Side-chain replacements in an antibody Fv against a bacterial DUF4160 protein

The starting design was an antibody Fv modelled against a bacterial DUF4160 domain-containing protein, where it sat across a helix and the loops around it. All structures and binding effects described here were computed, and none was measured in an experiment.

Starting design: VH: QVQLVQSGAEVKKPGSSVKVSCKASGYTFSKSLISWVRQAPGQGLEYLGYILNIYIITNYNEKFKGRVTITADKSTSTAYMELSSLRSEDTAVYYCARHSMRTAGDEPKNVWGQGTMVTVSS VL: DVVMTQSPLSLPVTLGQPASISCRSSQSLVDELGESMLNWFQQRPGQSPRRLIYKASNRDSGVPDRFSGSGSGTDFTLKISRVEAEDVGVYYCMQIEKSPYTFGQGTKLEIK

Target: MPKLFEYLGIIIMFYSNEHEPIHVHGKFQGMESKAELIIIDGKLVDILIKEVRGKRPLEPAKQKDFKEFVAAFSDQIIQRWIDYFVYHKSITCIHIEGRVKR

Binder residues are marked VH or VL and are numbered sequentially along each chain, not by an antibody scheme. VH L33, L52, M101 and R102 covered the largely hydrophobic stretch of target helix from W81 to Y87. Beside them, VH Y55, I56 and I57 in CDR-H2 reached target P21, I22, I39, D41 and G42. VL met the end of the helix and the loop running on to target T92, with salt bridges from VL E32 to target R80 and from VL E97 to target K89. Each candidate was made from and compared with the parent, meaning the best design up to that point.

The first candidate, VH Y55L, was predicted to bind more weakly than the starting design. The tyrosine had rested against target P21, I22 and I39 and donated a hydrogen bond to the backbone of I22, while its own backbone paired with that of target G42. The leucine version could not be placed reliably on the target, so its contacts were unknown. A branched aliphatic side chain may have been a poor substitute for the flat ring.

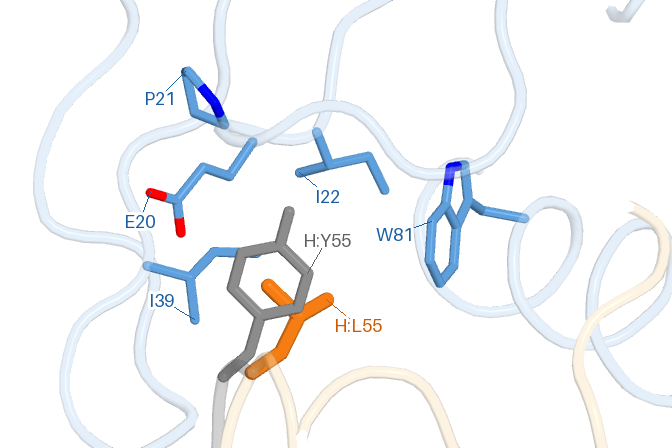
VH Y55L beside target P21, I22 and I39, with the old side chain in gray, the new one in orange and target residues in blue. In every panel, a dashed line is a polar contact in that particular model; some don't hold up in repeat predictions, and the text doesn't count them.

VH Y55H ranked about level with the parent and was not adopted. Histidine kept the packing against target P21, I22 and I39 and the backbone pairing with G42, but gave up the hydrogen bond to I22. This suggested that an aromatic ring in this spot mattered more than the tyrosine hydroxyl.

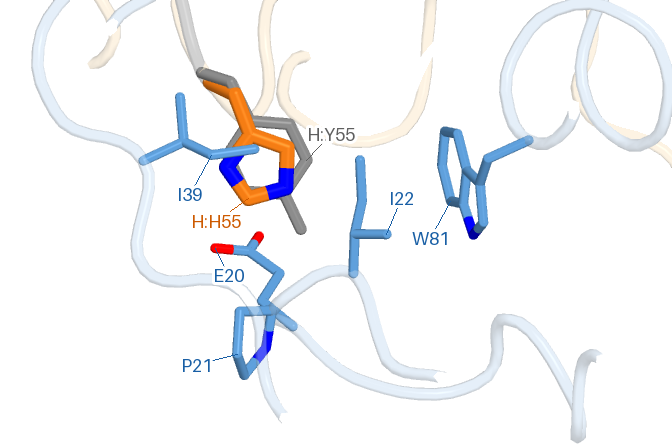
VH Y55H among target E20, P21, I22, I39 and W81.

With VH P108H, in CDR-H3, predicted affinity was essentially unchanged. The proline had lain against target H88, whereas histidine found no lasting partner. That contact apparently contributed little, and the parent stayed as it was.

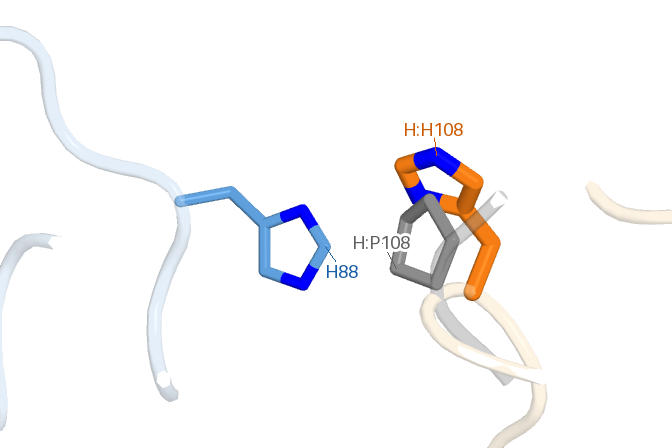
VH P108H near target H88.

The pair VH K109D and VL V30L gave a predicted gain. Neither position, in CDR-H3 and CDR-L1 respectively, touched the target consistently before or after, so the contacts did not explain the result. Reversing a charge or enlarging a hydrophobic side chain can influence how a loop sits, but the two replacements were not tested apart. Both were carried forward in the new parent.

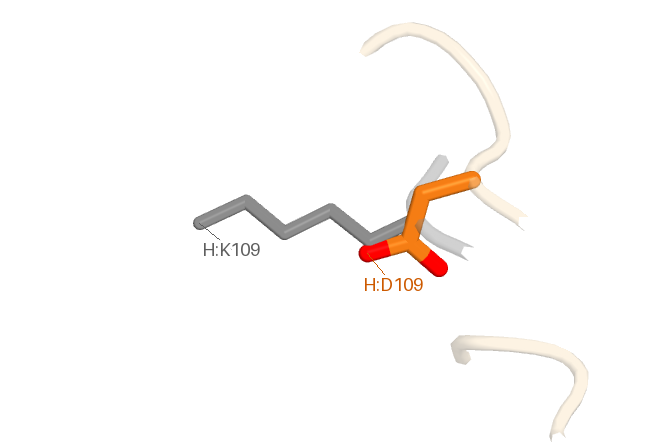
VH K109D, with no target residue near enough to be drawn.

VL E35S together with VL I96W ranked lower than this parent. VL position 35 only grazed target S90 with either side chain. In CDR-L3, tryptophan preserved the isoleucine's contact with target Y87 and its backbone hydrogen bond to K89, and added packing against K89. VH Y55 also picked up target W81. The added contacts did not account for the loss, which could have come from the bulk of the indole or from removing the glutamate's charge.

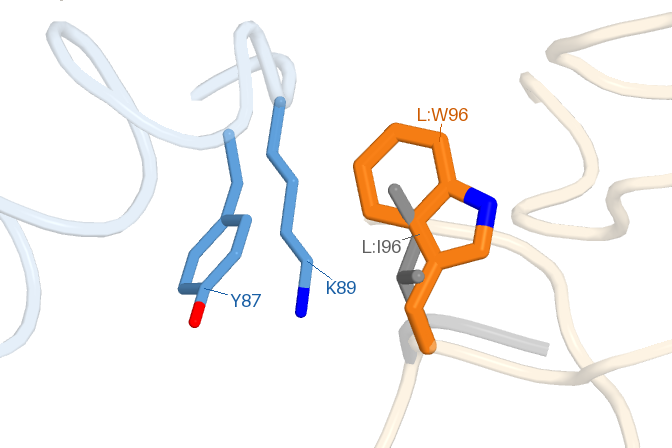
VL I96W next to target Y87 and K89.

Combining VH Y55I with VH D106K produced a poorer predicted binder. Isoleucine still met target I22 and I39 and paired with the G42 backbone, but could not supply the tyrosine's hydrogen bond to I22. Nearby, VH I57 lost target I39, while VH I54 gained target E20 and W81. VH position 106 stayed at the fringe of target H88. The result fitted a preference for a ring at VH position 55, although the accompanying charge reversal may also have contributed.

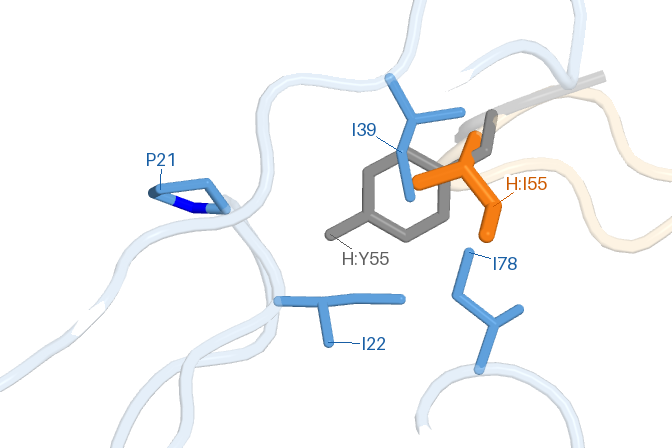
VH Y55I with target P21, I22, I39 and I78.

Predicted affinity decreased with VH S100R and VL D31N. The aspartate had hydrogen-bonded to both the side chain and the backbone of target S90, and asparagine kept the packing but only the side-chain bond. The arginine, like the serine before it, merely brushed target F85, V86 and H88. Elsewhere, VH Y50 gained target I82, but VL E32 lost its bond to the target T92 backbone and VL E97 lost its salt bridge to target K89. A loosened polar network along the target loop was a plausible cause, though it could not be assigned to either replacement alone.

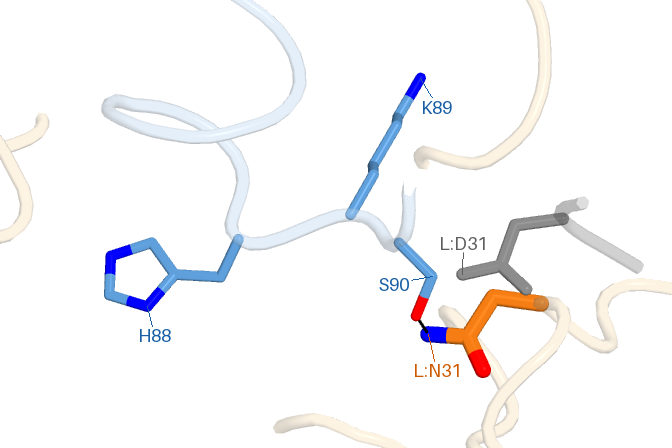
VL D31N alongside target H88, K89 and S90.

VL E32Y, on its own, brought a predicted loss. The glutamate had formed a salt bridge with target R80 and hydrogen bonds with the backbone and side chain of T92, whereas tyrosine simply leaned on T92. VL L33 also lost target T92, and the salt bridge from VL E97 to target K89 disappeared, while VH Y50 gained target I82. This part of the target appeared to favor a carboxylate, which can pair with arginine and accept hydrogen bonds at the same time.

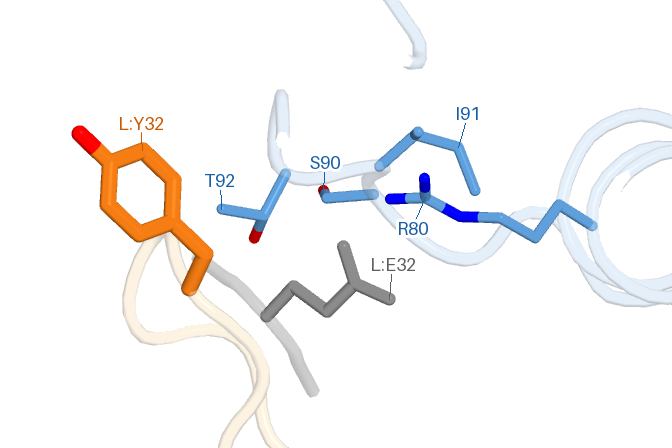
VL E32Y with target R80, S90, I91 and T92.

A candidate carrying VH M101H and VH R102F in CDR-H3 was predicted to bind more weakly. Methionine had touched target W81 and V86, and histidine reached only W81. Arginine had stretched along target Y84, F85 and H88, hydrogen-bonding to the backbones of Y84 and H88. Phenylalanine retained just the H88 contact and the main-chain bond to F85. Arginine suits the exposed carbonyls near the end of a helix, to which a phenyl ring cannot donate hydrogen bonds, but the more polar histidine may have shared in the loss.

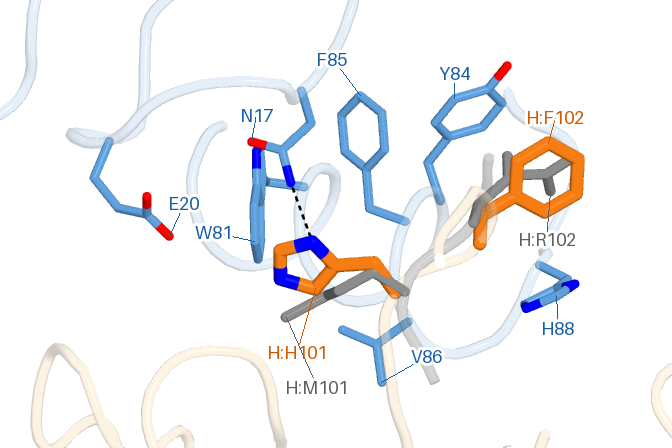
VH M101H and R102F near target W81, Y84, F85, V86 and H88.

VH L33I with VH I57L ranked lower than the parent. In CDR-H1, isoleucine held on to target V86 but no longer reached Y87. In CDR-H2, leucine kept target I39 and added G42. Each replacement only moved a branch point, so shape seemed to matter beyond hydrophobicity. The missing Y87 contact was one possible reason, though the pair left this open.

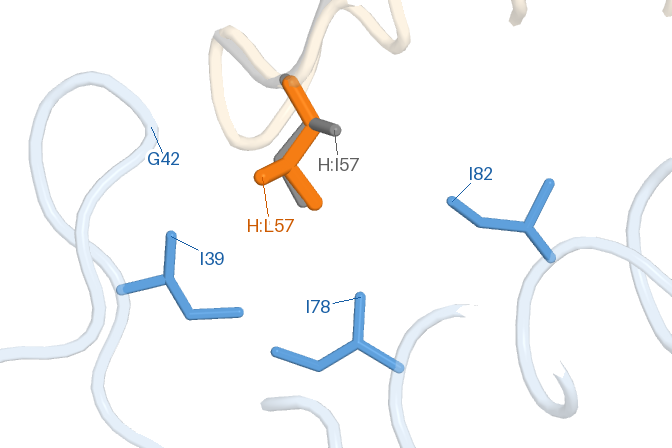
VH I57L beside target I39, G42, I78 and I82.

The single replacement VL L33Y lowered predicted affinity. This CDR-L1 leucine had spanned target S90 and T92, and tyrosine touched only S90. The longer, rigid ring probably fitted less closely against this stretch of loop.

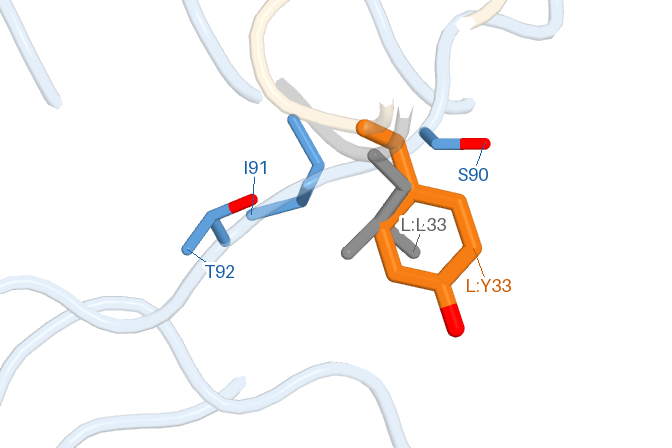
VL L33Y near target S90, I91 and T92.

VH M101I was predicted to bind more tightly and became the parent. Isoleucine stayed against target W81 and gave up the methionine's contact with V86, so the gain did not come from touching more of the target. A beta-branched side chain has fewer conformations to lose on binding than methionine, and it may have offered the tryptophan a steadier hydrophobic surface.

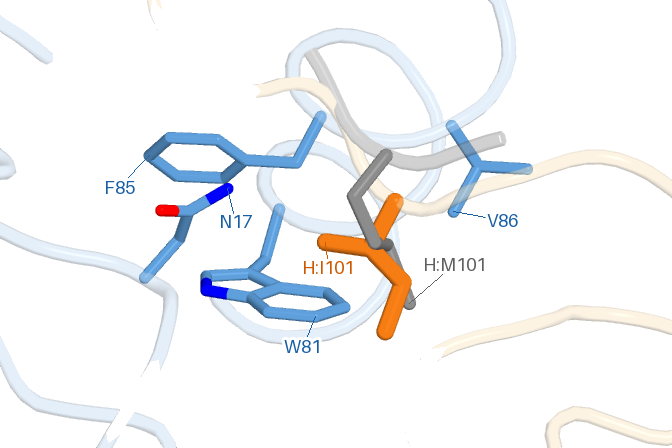
VH M101I with target N17, W81, F85 and V86.

At the same position, VH I101L was a poorer predicted binder than the isoleucine parent. Leucine kept target W81 and also reached E18, a charged residue with little to offer a hydrocarbon side chain. Isoleucine had now outranked both methionine and leucine, which pointed to branching close to the backbone as the useful feature.

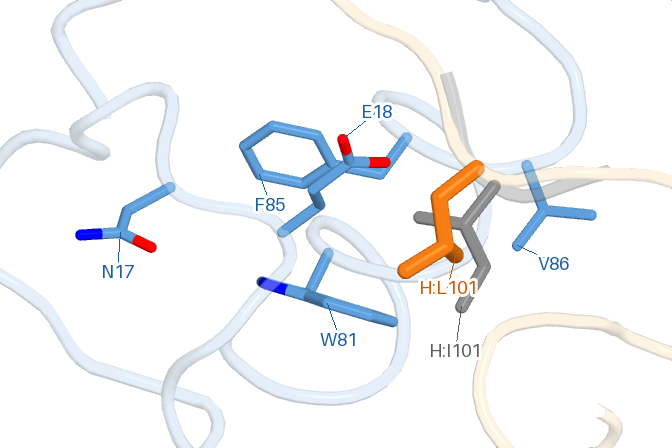
VH I101L with target N17, E18, W81, F85 and V86.

VH Y50I and VH I56Y, both in CDR-H2, together caused a large predicted loss. In the parent, VH Y50 lay against target Y87. The smaller isoleucine hardly reached that residue, and VH L33 lost contact with it too. Tyrosine at VH position 56 still touched target D41 but lacked the backbone pairing with G42. Uncovering target Y87 was a plausible cause, although neither replacement was tested alone.

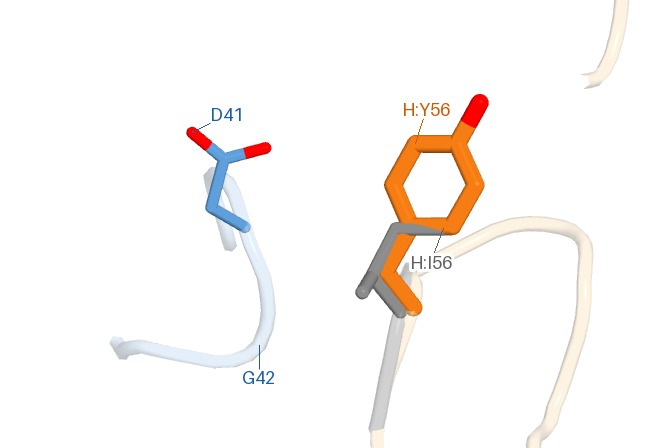
VH I56Y beside target D41 and G42.

VH L52D ranked far below the parent. The leucine had covered target W81 and I82 on the helix, and with aspartate no dependable model of the complex emerged. A carboxylate there would presumably have had to shed water against a nonpolar surface while also giving up the leucine's packing.

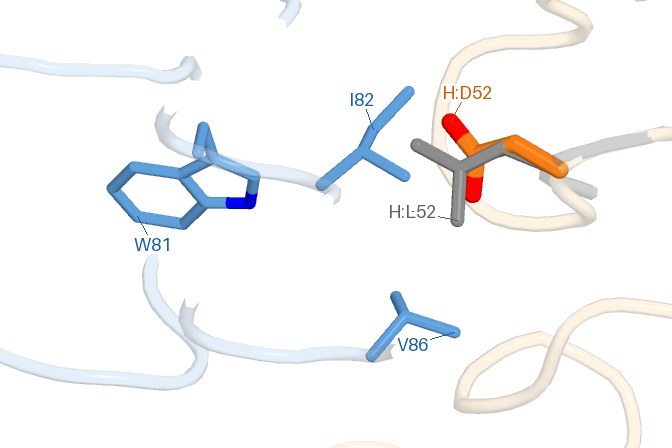
VH L52D near target W81, I82 and V86.

Predicted affinity increased with VH I56L and VL Y101H, and both were kept. Leucine remained against target D41 without the backbone bond to G42, and the CDR-L3 histidine met target Y87 as the tyrosine had. VH I54 gained target E20 and VH I57 gained target G42, suggesting that CDR-H2 had settled a little differently. Neither replacement could be credited alone. Since the G42 bond was dispensable here, its absence was unlikely to be the whole reason for the earlier loss with VH Y50I and I56Y.

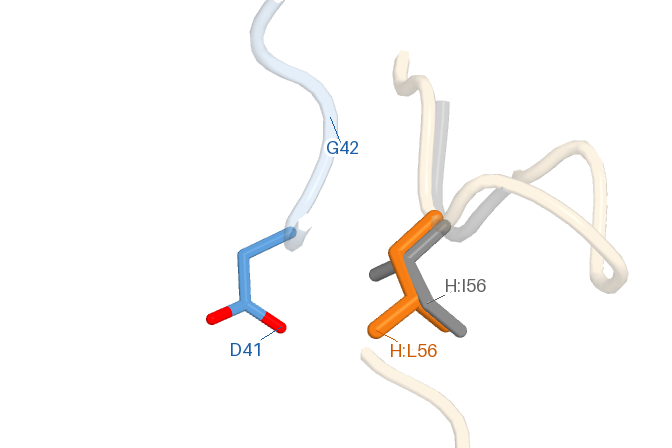
VH I56L beside target D41 and G42.

This candidate was the best overall, carrying VH I56L, M101I and K109D with VL V30L and Y101H. It ranked far higher than the starting design, and its interface was predicted with moderate confidence.

Final design: VH: QVQLVQSGAEVKKPGSSVKVSCKASGYTFSKSLISWVRQAPGQGLEYLGYILNIYLITNYNEKFKGRVTITADKSTSTAYMELSSLRSEDTAVYYCARHSIRTAGDEPDNVWGQGTMVTVSS VL: DVVMTQSPLSLPVTLGQPASISCRSSQSLLDELGESMLNWFQQRPGQSPRRLIYKASNRDSGVPDRFSGSGSGTDFTLKISRVEAEDVGVYYCMQIEKSPHTFGQGTKLEIK

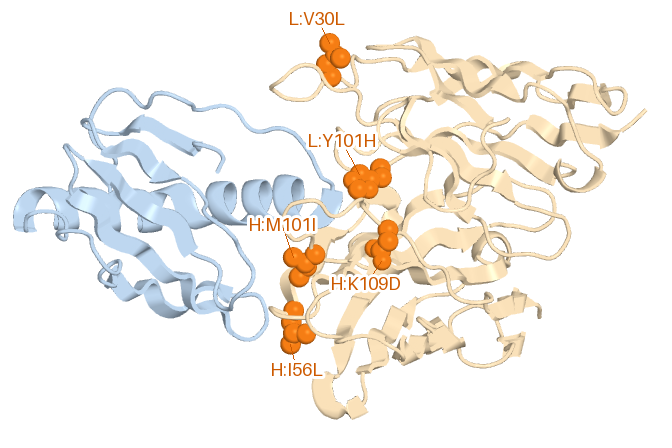
The whole final complex, with the target in pale blue, the binder in pale orange and side chains that differ from the start as orange spheres.

Against this target, the predictions favored closely fitted hydrophobic side chains on the helix: leucine at VH 52 over target W81 and I82, and isoleucine at VH 101 against W81. They favored an aromatic ring, tyrosine or histidine, at VH 55 beside target P21, I22 and I39. Along the loop after the helix, they favored glutamate at VL 32 for target R80 and T92, with leucine at VL 33. Evidence from paired replacements, which was less direct, supported keeping VH L33 and Y50 on the helix, VH R102 as a hydrogen-bond donor at its end and VL D31 at target S90. It also supported adopting VH L56 with VL H101, and VH D109 with VL L30. The changes to avoid were a negative charge at VH 52, an aliphatic residue at VH 55, tyrosine at VL 32 or 33, and the combination of VH Y50I and I56Y. Added bulk or extra contacts alone were no guide to tighter predicted binding.